Fitting a nanobody to an Alba-like domain

The binder covers a patch where helices lie beside β-strands on the DNA/RNA-binding protein Alba-like domain-containing protein of Auxenochlorella protothecoides. All structures here are modeled, so every effect on binding is a prediction, not a measurement.

Target: MTYLSTAKRHLQQHGSVHITALGTALSSLVTLSEVLKNSKLVDEVKLTTCLEHFKDEFSDRQKPKMDIMLTKSAAFDKIMAEEAKKQNDHAGVHGVQVHFPSE

Starting nanobody, numbered sequentially rather than by an antibody scheme: QVQLVESGGGLVQAGGSLRLSCAASGRISSDYLMGWFRQAPGKERESVAAINWDGSWTHYADSVKGRFTISRDNSKNTVYLQMNSLKPEDTAVYYCAAWSAITIGNPIPTDYWGQGTQVTVSS

In silico complex, binder last:
């Protein structure tokens, strides 16, 4: 299951989606949120950035962290219904996929 | 493994108030959001309010803004919904739920749902 499909499920089931990323995963969070916004599926509620502190016996370092909360747009249900209809009408033709590095 | 138990529902006249409680059995990670949903007869379940672990973020449906307040007491593992200025349109079964943020790189944990509590607002 892609993060895009998971985010859509959270929006459908909960009315919102909260997404978090650390370090090198920040680029994937930005891409996911922008795909959802450009598809008109969401409104942004809040975006927060900070540096998360990691300390052990040998190092004291920080990683960037980003949190975003998105909520269903007024058009969410209509757009999702249109996506489902396009899949039925074009059997064997796949929609656009957003590929994220997994792990 | 976590069970959510709602209480505080009932019958109330329009303009009145109710306070719903949702007690969780077991520990819910600080990554989880908690919130309230409702389903009126013949309608789809809709989001009412949500709150994050430390209460720094809250969200409300437009239909309840200014009338309902979500809060939590982590020492009691409990989330509350204070419902003021109730209208007949607020009549529904109210469900408590807990769900995790999506952390990129991690698997998605299981969602939890309560069994629901009836709220009936008479005119």
């Amino acid at each position: 299951m892609t993060y895009l499909s998971t985010a859509k499920r959270h929006l459908q089931q909960h009315g919102s989606v909260h997404i978090t990323a650390l370090g090198t995963a920040l680029s994937s969070l930005v891409t996911l949120s922008e795909v959802l916004k450009n598809s008109k599926l969401v409104d942004e509620v809040k975006l927060t950035t900070c540096l998360e502190h990691f300390k052990d016996e040998f190092s004291d370092r920080q990683k960037p962290k980003m949190d975003i909360m998105l909520t269903k747009s007024a058009a969410f249900d209509k757009i999702m219904a249109e996506e489902a209809k396009k899949q039925n009408d074009h059997a064997g033709v796949h929609g656009v996929q957003v590929h994220f590095p997994s792990e | 493994q976590v069970q959510l138990v709602e209480s505080g529902g009932g019958l109330v006249q329009a303009g009145g108030s109710l306070r719903l409680s949702c007690a969780a059995s077991g520990r819910i990670s600080s990554d989880y959001l908690m919130g309230w949903f409702r389903q009126a007869p013949g309608k789809e379940r809709e989001s009412v309010a949500a709150i994050n672990w430390d209460g720094s973020w809250t969200h409300y449906a437009d239909s309840v803004k200014g009338r309902f307040t979500i809060s939590r007491d982590n020492s009691k593992n409990t989330v509350y919904l204070q419902m003021n200025s109730l209208k007949p349109e607020d009549t529904a079964v109210y469900y408590c739920a807990a769900w995790s943020a999506i952390t990129i790189g991690n698997p998605i944990p299981t969602d939890y749902w309560g069994q629901g509590t009836q709220v009936t607002v008479s005119s």

The binder's CDR3 loop forms backbone hydrogen bonds with target strand residues H18 and T20 and reaches the helices, while CDR1 and CDR2 rest on the strands. Each variant is built on the incumbent, the best design so far, and compared with it.

Q: The first variant swaps D to N at position 31, in CDR1 with no steady target contact, and T to I at position 103, in CDR3 grazing target Y3 and T20. Is predicted binding up, down or flat?

A: Up, and both swaps stay. Their own contacts are unchanged, leaving the gain unexplained. Elsewhere, binder W99 gains a hydrogen bond to target H14, and binder I102 loses target H10.

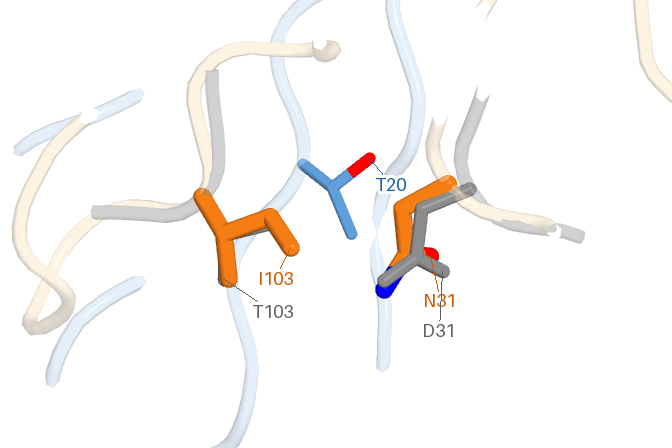
T to I at 103 and D to N at 31, with target T20; old side chains are gray, new ones orange and target residues blue. These views use one predicted model apiece and draw its polar contacts as dashes; the text goes by what most predictions agree on, which may be fewer bonds.

Q: Binder L33 in CDR1 packs against target H18. Should L to Y at position 33 be expected to bind worse than the incumbent?

A: Yes, worse, so leucine stays. The larger tyrosine still meets H18, and the contacts offer no clear reason.

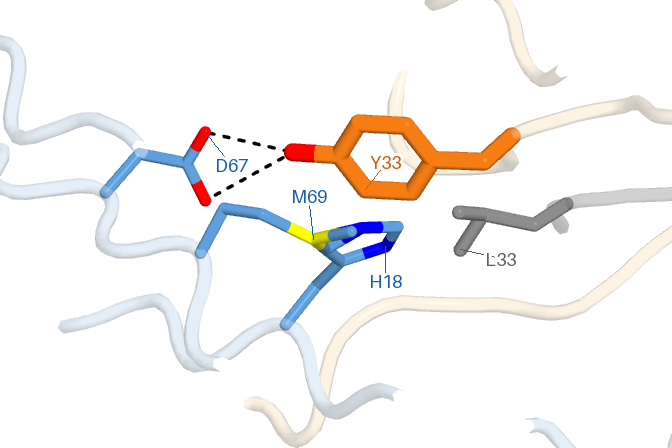
L to Y at 33, with target H18, D67 and M69.

Q: Binder I103 grazes target Y3 and T20, and binder G105 hydrogen-bonds to Y3 through its backbone. Would I to L at position 103 with G to A at position 105 leave predicted binding unaffected?

A: No, it drops sharply, and no reliable pose emerges. The loop may need glycine's backbone freedom, though either swap could be responsible.

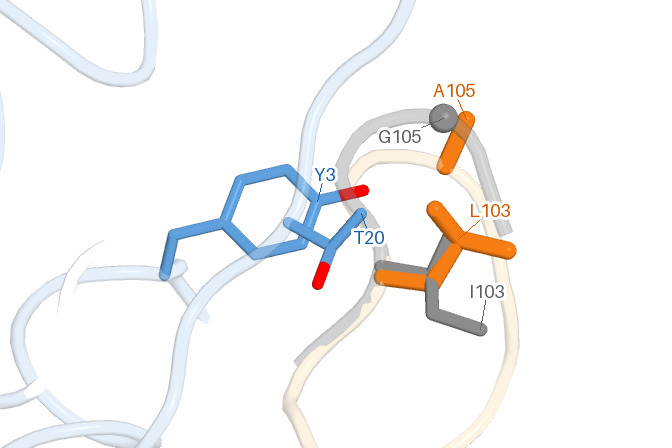
I to L at 103 and G to A at 105, with target Y3 and T20.

Q: Binder A101 lies against target H18. Binder I102 nestles among target Y3, T6, A7, V17 and I19, its backbone bonded to H18 and T20. After A to L at position 101 and I to F at position 102, is predicted binding up, down or flat?

A: Far down, with no trustworthy placement. Both side chains grow, perhaps crowding the paired backbones apart.

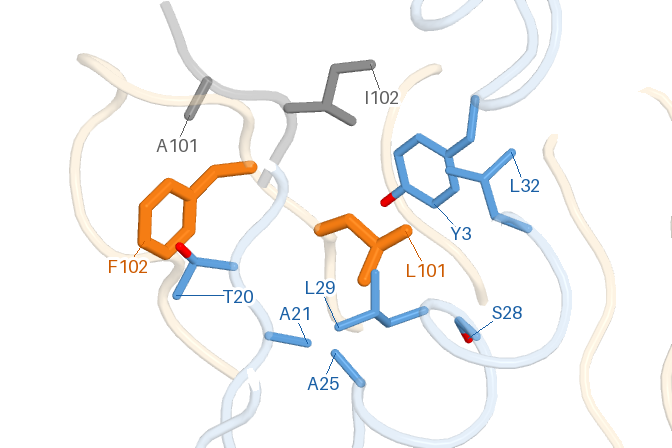
I to F at 102 and A to L at 101, with target residues including Y3, T20, A25 and L29.

Q: Binder S100 brushes target H10, and binder I103 brushes target Y3 and T20. Is S to R at position 100 with I to R at position 103 predicted to bind worse?

A: Yes, worse. R100 still only skims H10, while R103 packs on target L22 and forms a salt bridge with target E52. An exposed charge pair may not repay the cost of restraining a long side chain.

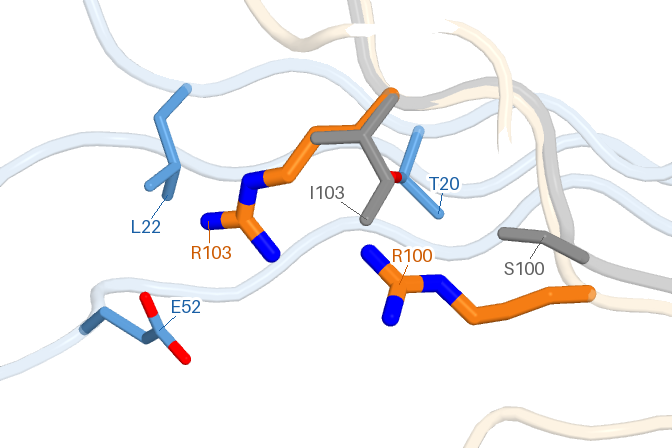
I to R at 103 and S to R at 100, with target T20, L22 and E52.

Q: Binder W99 in CDR3 packs on target H14 and hydrogen-bonds to it. Is it true that W to R at position 99 leaves predicted binding unaffected?

A: No, it falls steeply, and the complex has no dependable pose. A flexible, charged side chain is probably a poor replacement for nonpolar cover over the histidine.

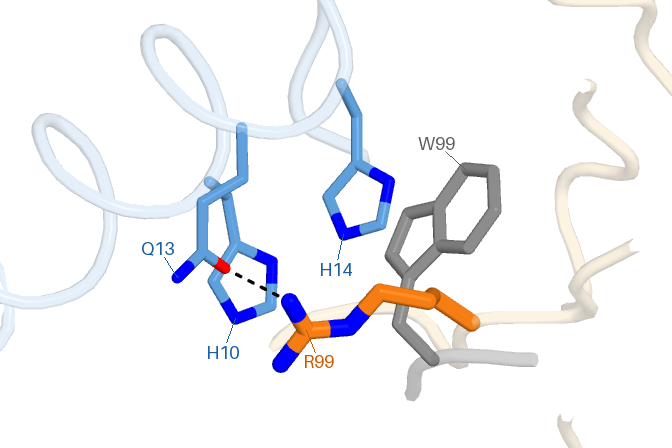
W to R at 99, with target H10, Q13 and H14.

Q: Binder S100 makes only glancing contact with target H10. Up, down or flat: predicted binding after S to P at position 100?

A: Up, and proline joins the incumbent. P100 and binder W99 now pack on H10, and binder W113 and W57 reach target H14 and V45 respectively, although W99 loses its hydrogen bond. Proline may hold the loop in a shape that suits the helix.

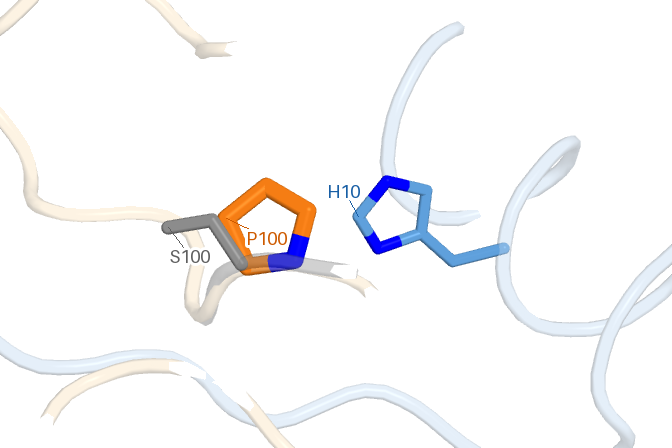
S to P at 100, with target H10.

Q: Binder I102 sits between the target's first helix and neighboring strand, and binder I103 rests on target T20. Should I to G at position 102 with I to L at position 103 be expected to bind worse?

A: Yes, far worse, without a credible pose. Glycine would leave a hydrophobic hollow empty, but leucine at 103 has now featured in two large losses and may contribute.

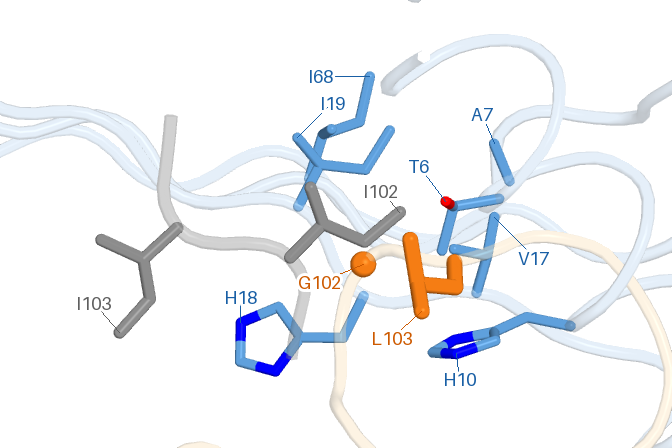
I to G at 102 and I to L at 103, laid onto the earlier design's pose, with target residues including A7, V17 and I19.

Q: Binder I102 fills that same hollow, and binder G105 bonds to target Y3. Would I to V at position 102 with G to Y at position 105 leave predicted binding unaffected?

A: No, it drops a long way. V102 keeps the backbone bonds and touches target H10 but loses target A7 and V17. Y105 keeps its bond and adds contacts with target A25 and S28, yet binder N106 and I108 let go of Y3. An underfilled hollow or a displaced loop could explain the loss.

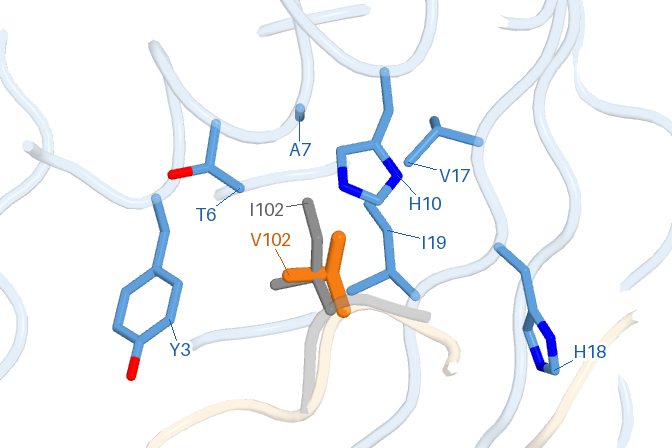
I to V at 102, with target residues including A7, H10 and V17.

Q: Binder H59 in CDR2 leans on target T71, and binder I102 occupies the hollow. After H to K at position 59 and I to T at position 102, is predicted binding up, down or flat?

A: Far down, with no convincing pose. Threonine brings a hydroxyl into largely nonpolar surroundings, a plausible cost, though the lysine is not tested separately.

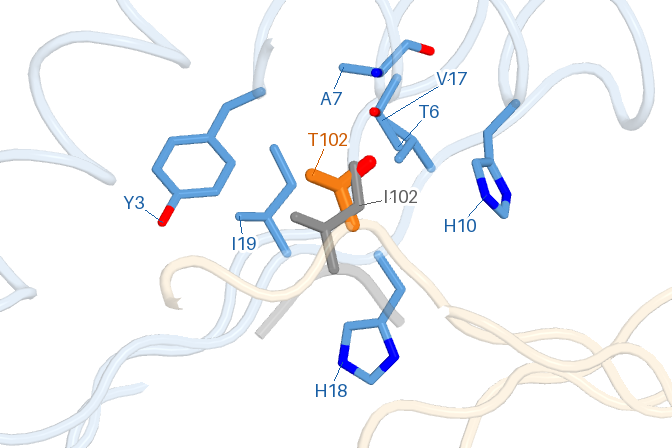
I to T at 102, with target residues including Y3, A7, V17 and I19.

Q: Binder I104 packs among target Y3, I19, A21, A25 and L29 and pairs its backbone with target T20, while binder G105 bonds to Y3. Is I to E at position 104 with G to P at position 105 predicted to bind worse?

A: Yes, much worse, and the placement becomes uncertain. Burying a charge is costly, and proline restricts the backbone and lacks an amide hydrogen; either could suffice.

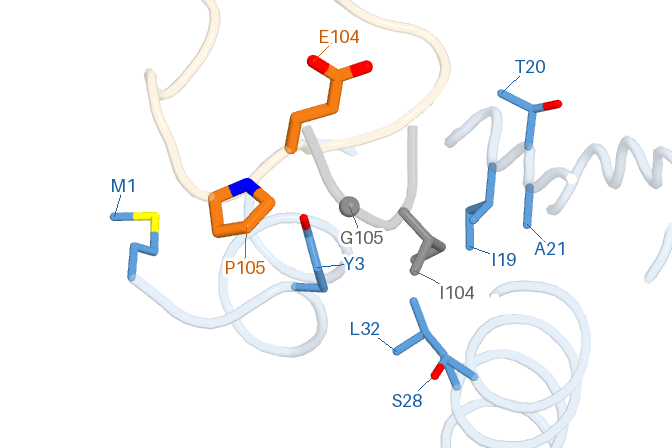
I to E at 104 and G to P at 105, laid onto the earlier design's pose, with target residues including Y3, I19 and A21.

Q: Binder L33 touches target H18 and M69, W99 covers target H10 and H14, N106 bonds to target Y3, and P109 has no steady contact. Is predicted binding unaffected by L to Y at position 33, W to I at position 99, N to G at position 106 and P to L at position 109 together?

A: No, it rises, and all four carry forward. Y33 keeps both partners, I99 keeps H14, G106 merely grazes Y3, and L109 stays clear. Contacts thin out overall, so they do not explain the gain. Tyrosine at 33 fared worse alone earlier, suggesting that context matters.

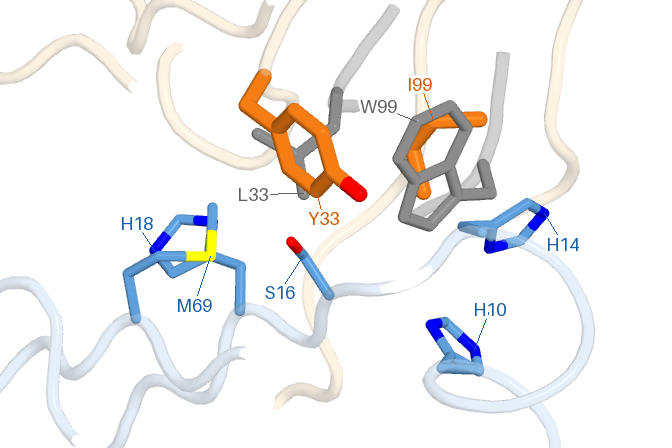
L to Y at 33 and W to I at 99, with target H10, H14, S16, H18 and M69.

Q: Binder Y33 packs on target H18 and M69, and binder G106 skims target Y3. Up, down or flat: predicted binding after Y to L at position 33 and G to K at position 106?

A: Far down. L33 keeps M69 but not H18, and K106 makes a backbone bond to Y3. Binder H59, I102 and I104 lose target T71, H10 and S28 respectively, hinting at a shifted fit that cannot be pinned on either swap.

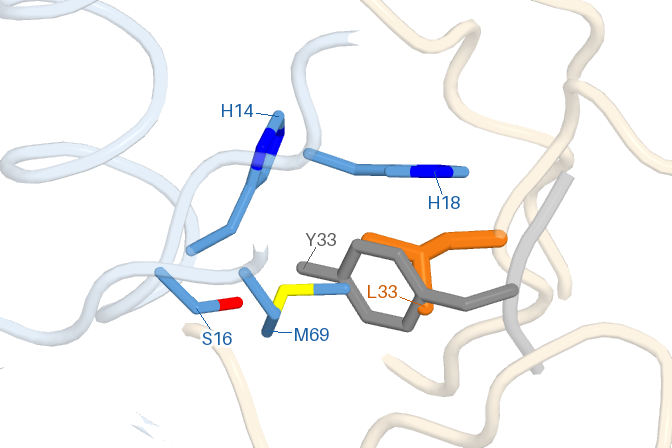
Y to L at 33, with target H14, S16, H18 and M69.

Q: Neither binder S29 in CDR1 nor binder W53 in CDR2 steadily touches the target. Should S to D at position 29 with W to Y at position 53 be expected to bind worse?

A: No, better, and both are kept. Neither new residue holds a contact, but binder Y33 now hydrogen-bonds to the backbone of target S16, and binder W57 packs on S16. The effect is probably indirect.

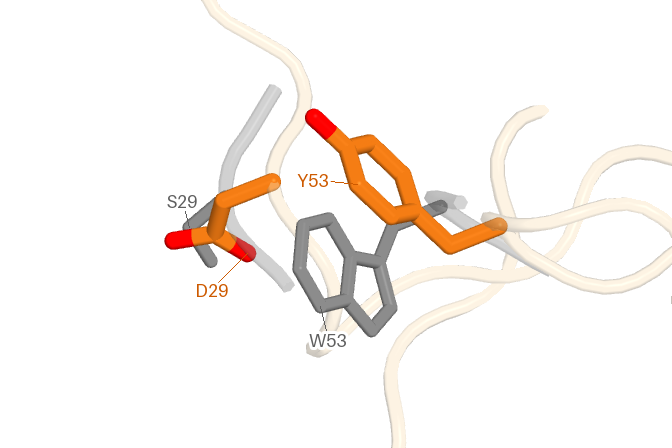
W to Y at 53 and S to D at 29, with no target residue close enough to draw.

Q: Binder W57 in CDR2 spreads over target S16, K46, M69 and T71. Is it true that W to D at position 57 leaves predicted binding unaffected?

A: No, it plunges, and no pose is well supported. Aspartate could in principle pair with K46, but probably cannot replace the broad ring's packing.

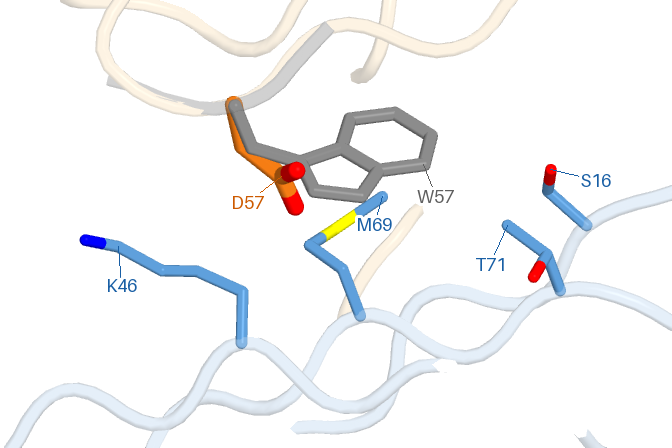
W to D at 57, laid onto the earlier design's pose, with target S16, K46, M69 and T71.

Q: Binder P100 now just brushes target H10 and H18, and binder I108 has no steady contact. After P to G at position 100 and I to P at position 108, is predicted binding up, down or flat?

A: Far down, with no reliable pose. Loosening CDR3 at one point while constraining it at another may spoil its shape.

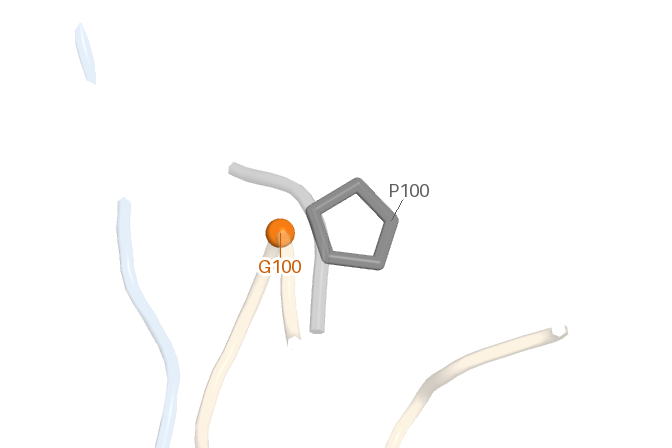
P to G at 100, laid onto the earlier design's pose, with no target residue close enough to draw.

The best design is therefore the incumbent carrying D29, N31, Y33, Y53, I99, P100, I103, G106 and L109. Its interface is confidently modeled, and it is predicted to bind far better than the start.

Final sequence: QVQLVESGGGLVQAGGSLRLSCAASGRIDSNYYMGWFRQAPGKERESVAAINYDGSWTHYADSVKGRFTISRDNSKNTVYLQMNSLKPEDTAVYYCAAIPAIIIGGPILTDYWGQGTQVTVSS

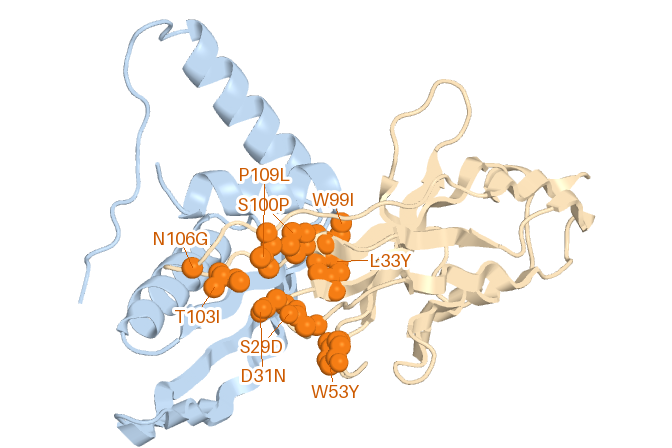
The whole final complex, target pale blue and binder pale orange, with side chains that differ from the start as orange spheres.

The predictions favor a CDR3 that pairs its backbone with target H18 and T20 and sets binder I102 and I104 into the nonpolar surface between strand and helices. Around these they favor small A101, I103 over target T20, and G105 beside target Y3, although swaps at all these positions came in pairs.

Single swaps give firmer support to proline at binder position 100, a broad aromatic at 57, and a nonpolar residue rather than arginine at 99, against target H14. Binder Y33 suits target S16, H18 and M69 in the final context. The predictions discourage resizing or adding polarity to the isoleucine anchors, enlarging G105, and trading packing for charge.